The target is a thioredoxin from Bacillaceae: MSLNSWFDKGMTFGEYVDSMSVNKEQLQYIYNEVSIPEDTAQKLSSLKEKNWKVVALTADWCGDALLNVPVIQKMAEIANIDTRFLIRDENLELMDQYLTNGKSRSIPIFIFMDTEGKEVKVWGPRSEQVEGLVSEMKKDFPAKDDPNFQEKQTAVLKTIRETFVENKALWSSVIESVEQKFLS

The starting binder is a nanobody of 122 residues: QVQLQESGGGLVQAGDSLRLSCTTSGSISSIEFMGWFRQAPGEEREFGASIFWDGSTNYADSVKGRFTISRDNAKNTVYLQMNSLKAEDTAVYYCAALLWDSDDPLSGTRYWGQGTQVTVSS

Residues are numbered sequentially along each chain, not by an antibody scheme. One side of the site is built largely from target loops, with S21, V22, D60 and W61, joined by R88. The other runs from target V134 to R161, through helices and a connecting loop. At the start, the binder's CDR1 and CDR2 reach both V22 and the helix bearing Q150, framework residues F37 and F47 rest against S21, and CDR3 spans the two sides. The structures and all effects on binding are a prediction model's guesses, presumably reasonable ones, and none is measured.

The first variant is W53->R in CDR2, where the tryptophan lies against target Q150 and E151. It comes out far behind in the prediction. The model cannot place this binder with confidence, so there are no new contacts to interpret, though the broad ring may be helping to seat the starting design on the helix.

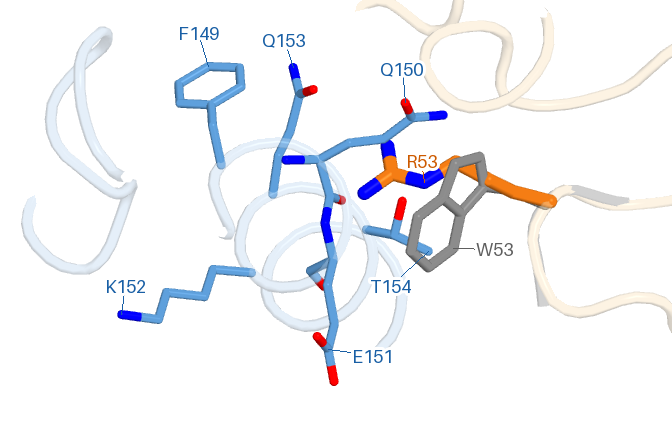
W53->R near target Q150 and E151, with the variant laid onto the earlier pose, the old side chain gray, the new one orange and the target's residues blue. These views use one predicted model apiece and draw its polar contacts as dashes; only those that persist from model to model count as bonds in the text.

In CDR3, L106->W replaces a leucine that touches target K138 and F141. This variant is predicted to bind worse, so the starting design remains the template, the best design so far and the basis for the next mutation. The tryptophan keeps K138, leaves F141 and reaches target D64, V134, I160 and F164. Touching more residues need not mean fitting better, and the larger ring may shift the loop.

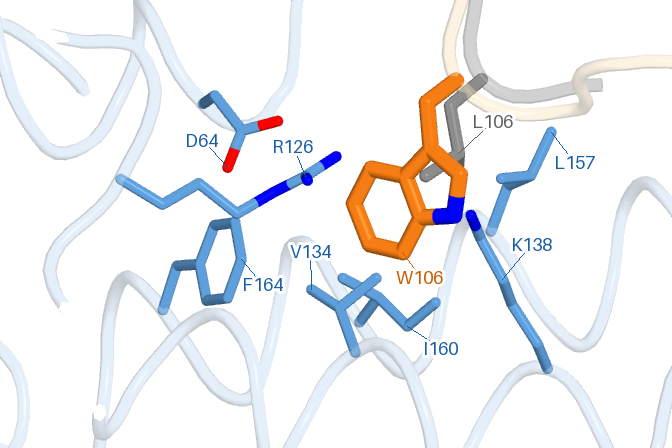
L106->W among target D64, V134, K138, I160 and F164.

I31->N alters a CDR1 residue that makes a backbone hydrogen bond with target Q150. Predicted binding is far worse, and no reliable pose emerges. Asparagine could make the same backbone bond, so that contact does not explain the loss. Perhaps the isoleucine supports the shape of the loop.

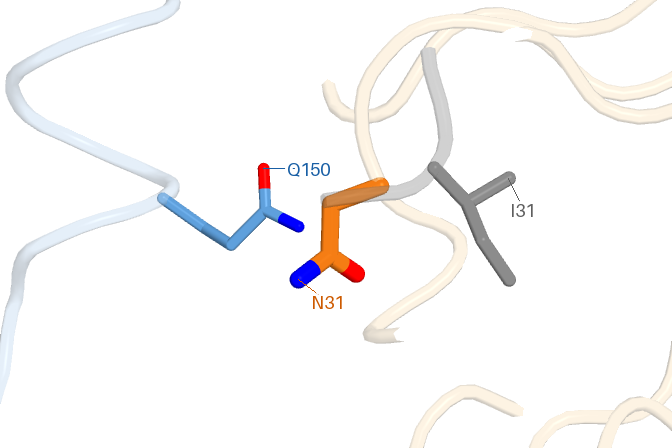
I31->N beside target Q150.

Binder S107, in CDR3, hydrogen-bonds to target R88, and the next mutation is S107->K. The prediction puts it far behind the template. The lysine loses that bond and only grazes target S104, while binder W100 comes away from target Q153. A long, positive side chain is probably a poor neighbor for the arginine.

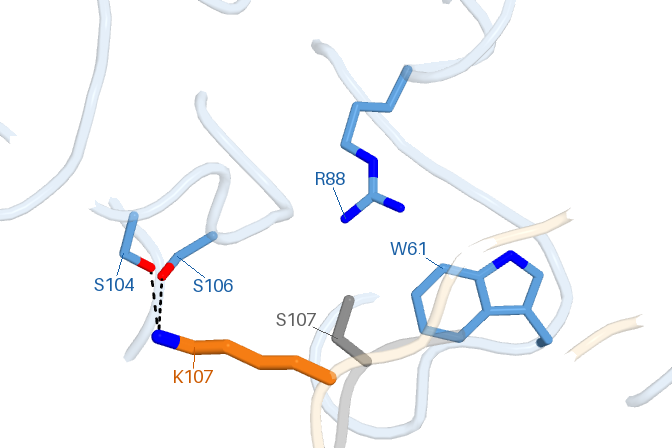
S107->K with target W61, R88 and S104.

S30->N changes a CDR1 serine that sits against target Q150 and hydrogen-bonds to Q153. It comes out ahead in the prediction and becomes the template. The asparagine itself only brushes Q150. Across the interface, binder S50 gains a hydrogen bond to the backbone of target S21, while binder R110 loses its bond to that serine. The local contacts do not account for the gain, which may reflect a small resettling of the whole binder.

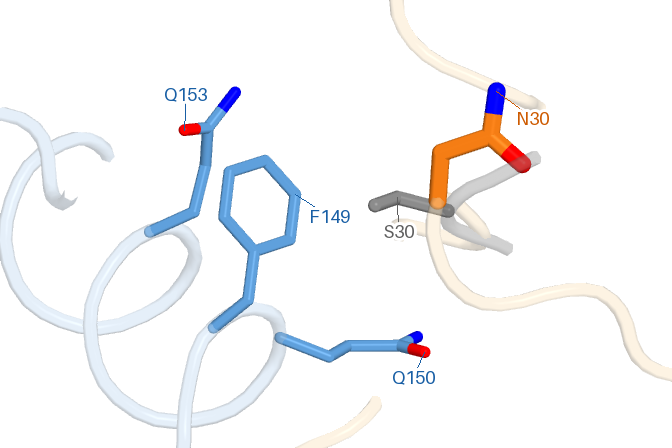
S30->N next to target F149, Q150 and Q153.

On this template W53->R is tried again, with the tryptophan now resting on target Q150 and T154. The variant is predicted to bind far worse, and once more the model finds no convincing placement. This template, too, seems to depend on the ring.

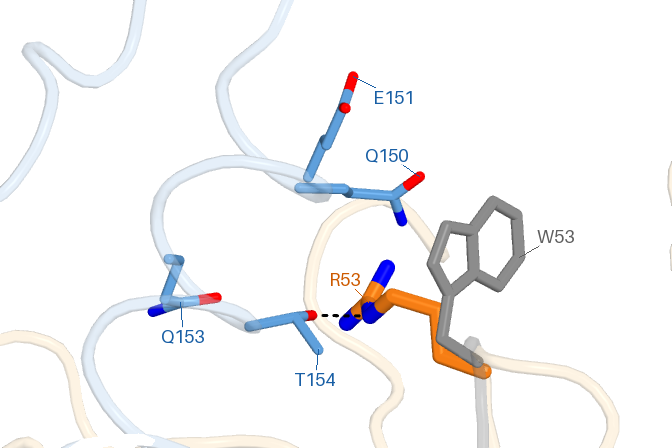
W53->R with target Q150, E151 and T154.

S107->Q puts a neutral amide in place of the serine bonded to target R88. It falls behind in the prediction. The glutamine hydrogen-bonds to target D64 and the backbone of target I107, and lies against target S106. Other contacts rearrange: binder D104 gains a salt bridge to target R126, but binder F37 and S50 let go of target S21, and binder L106 leaves target K138. Both longer replacements give up the R88 bond, which suggests that the short serine suits this spot.

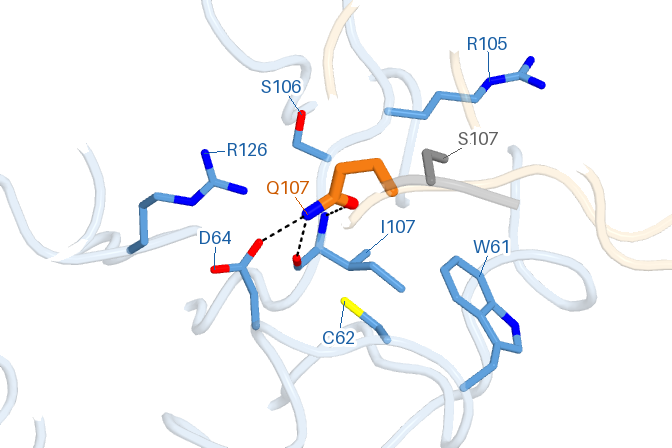
S107->Q among target D64, S106 and I107.

Back in CDR1, F33->I replaces a phenylalanine that contacts target V22 and W61. The variant is predicted to bind better, and the mutation is carried forward with N30. Isoleucine keeps the V22 contact, while neighboring binder E32 trades its salt bridge with target R161 for a hydrogen bond and packing with T154. A smaller, branched hydrophobic side chain may let CDR1 settle more comfortably.

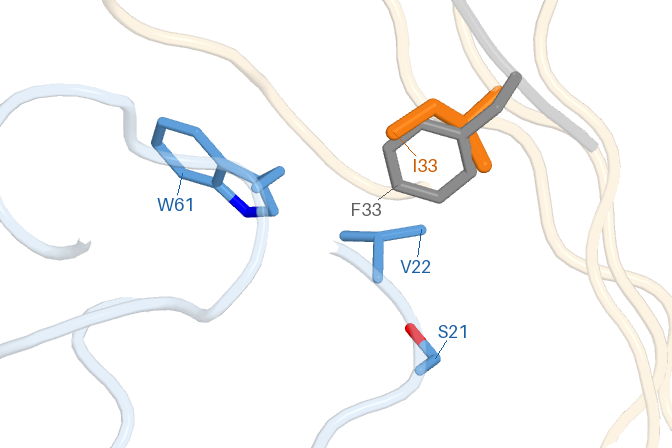
F33->I beside target S21, V22 and W61.

L98->V shortens a CDR3 side chain that leans on target W61. This one comes out ahead in the prediction and joins the template. Valine touches the same tryptophan and nothing changes elsewhere, so the contacts leave the gain unexplained. It may offer similar hydrophobic packing with less crowding.

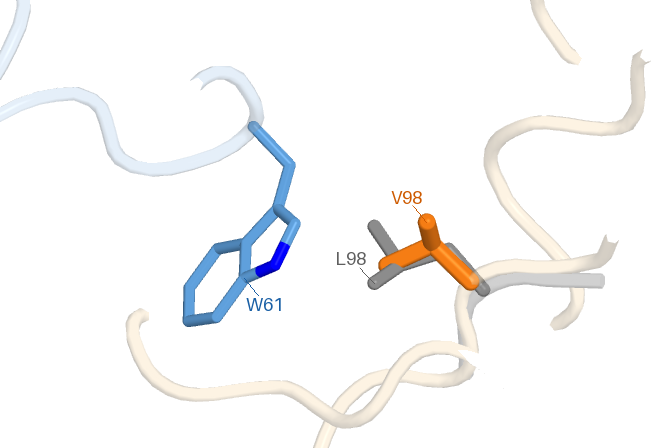
L98->V against target W61.

In CDR2, S50->Y replaces the serine that hydrogen-bonds to the backbone of target S21. Predicted binding is much worse. The tyrosine lies against target S21 and V22 without that bond. Binder R110, which has regained its own bond to S21 in the template, loses it, and several CDR3 contacts shift around target K138. The ring probably needs more room than this part of the interface offers.

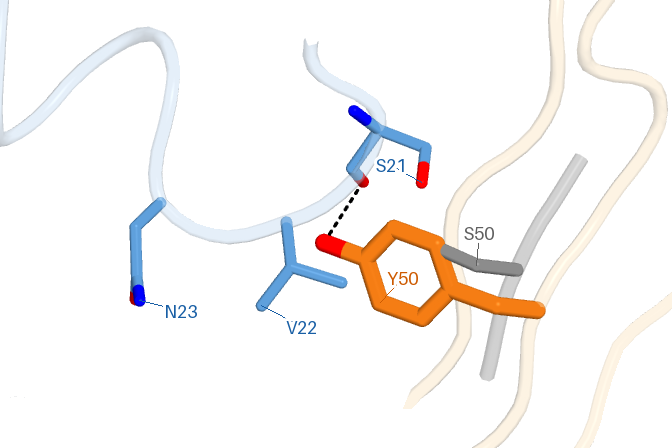
S50->Y with target S21, V22 and N23.

W53->R is now made on the template carrying N30, I33 and V98, where the tryptophan still touches target Q150 and T154. The two designs come out about level in the prediction, and the template keeps its tryptophan. Here the arginine hydrogen-bonds to Q150 and lies along T154. Plausibly I33 and V98, singly or together, make the pose less reliant on the ring. The cost of a mutation can depend heavily on the rest of the binder.

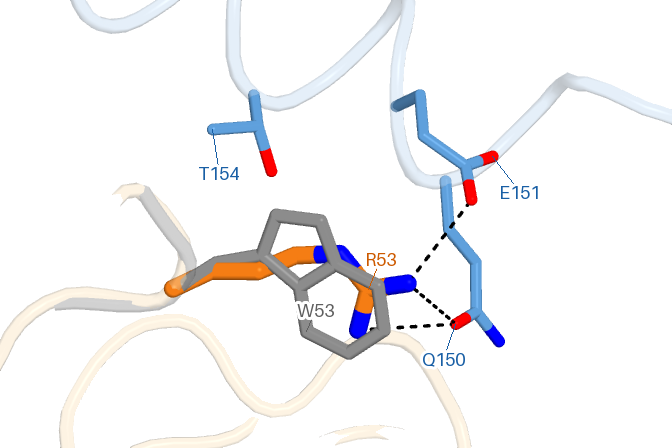
W53->R alongside target Q150, E151 and T154.

N58->D introduces a negative charge at a CDR2 position in glancing contact with target S21 and V22. The variant is predicted to bind worse. The aspartate only skims S21, and so small a change in contacts explains little. There may be a cost to partly shielding a charge from water without giving it a partner.

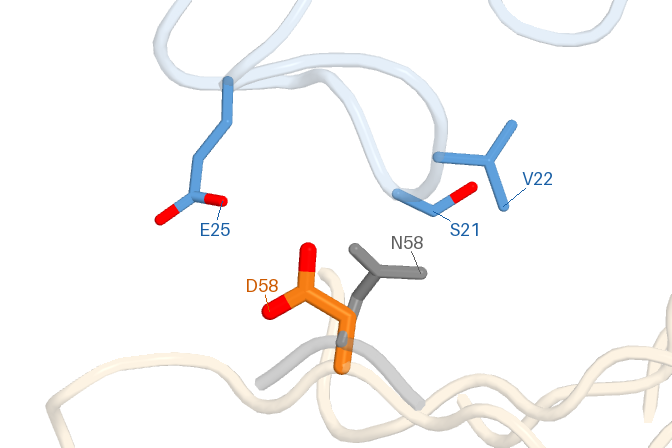
N58->D near target S21, V22 and E25.

S102->T adds a methyl group to a CDR3 serine that just reaches target K144. Predicted binding is essentially unchanged, and the template stays as it is. Threonine makes fuller contact with the lysine, but touching a flexible loop side chain probably adds little.

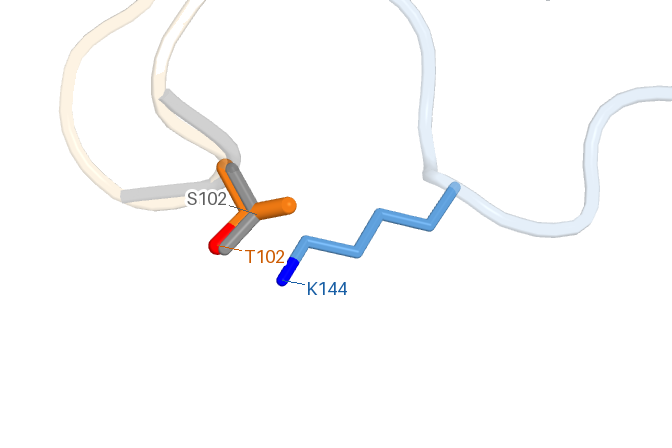
S102->T beside target K144.

V98->W puts a large aromatic in place of the valine that rests on target W61. It lands far behind in the prediction. The new ring still touches W61, but binder R110 loses both its hydrogen bond to target S21 and its salt bridge with target D60. New CDR3 contacts with target K138 and K144 evidently do not compensate. The predicted order of valine, then leucine, then tryptophan suggests that space here is limited.

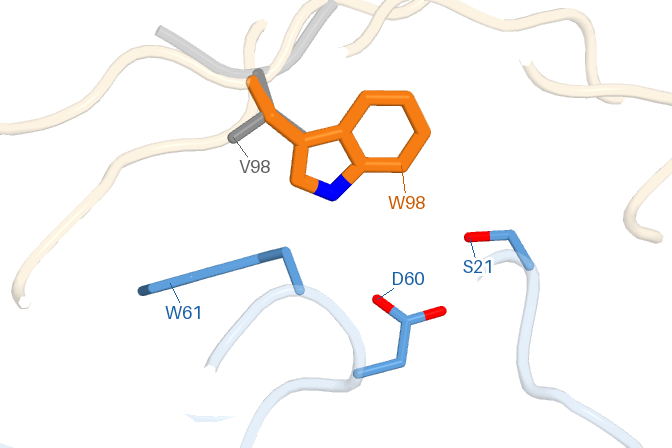
V98->W with target S21, D60 and W61.

R110->N changes the CDR3 arginine that bonds to target S21 and pairs with target D60. The model expects it to bind worse. Asparagine finds a hydrogen bond to target W61 and a backbone hydrogen bond with target D89, but neither original contact survives. The arginine's reach and positive charge are the likely difference.

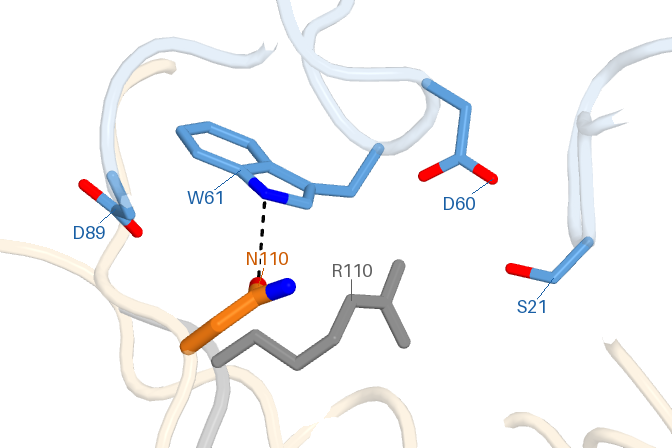
R110->N among target S21, D60, W61 and D89.

E32->R reverses the charge of the CDR1 glutamate that touches and hydrogen-bonds to target T154. The variant comes out far behind in the prediction, with no trustworthy pose to inspect. Repulsion from target R161, the glutamate's earlier partner, is a reasonable guess, as is the added bulk.

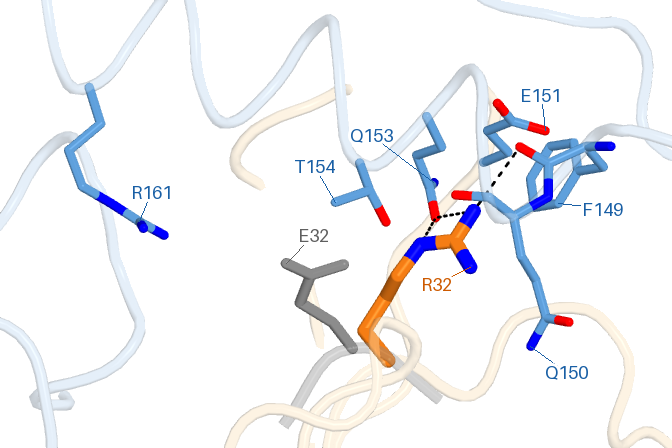
E32->R near target Q150, T154 and R161.

The best design overall carries S30->N, F33->I and L98->V, and is predicted to bind far better than the start, with a confidently modelled interface. Its sequence is: QVQLQESGGGLVQAGDSLRLSCTTSGSISNIEIMGWFRQAPGEEREFGASIFWDGSTNYADSVKGRFTISRDNAKNTVYLQMNSLKAEDTAVYYCAAVLWDSDDPLSGTRYWGQGTQVTVSS

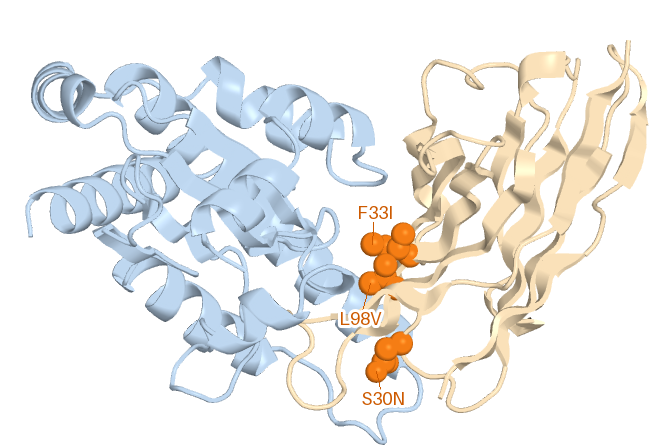
The whole final complex, with the target pale blue, the binder pale orange and the side chains that differ from the start as orange spheres.

Around target V22 and W61, the predictions favor compact hydrophobic side chains: isoleucine at binder position 33 and valine at 98, with binder W100 also covering W61. Target S21 is held by binder F37, F47 and a small hydrogen-bonding serine at 50, while an arginine at 110 reaches both S21 and D60. Serine is also preferred to the longer residues tried at binder position 107, although in the final model it is neighboring G108 that bonds to target R88.

On the helical side, the predictions favor binder N30, I31 and an acidic E32 facing target F149, Q150 and T154. Tryptophan is the safer choice at 53, since arginine matches it only once I33 and V98 are present. Leucine at 106 suits the patch formed by target V134, K138, L157 and I160. Binder D54, D103 and D104 pair with target K158, K144 and K138 respectively in the final model, though no variant tests them.

The changes to avoid, as predicted, are large aromatics at binder positions 50, 98 and 106, positive charge at 32 or 107, aspartate at 58, and asparagine at 31 or 110. Extra contacts alone are a poor guide on this surface, where several larger side chains find new partners and still come out behind in the prediction.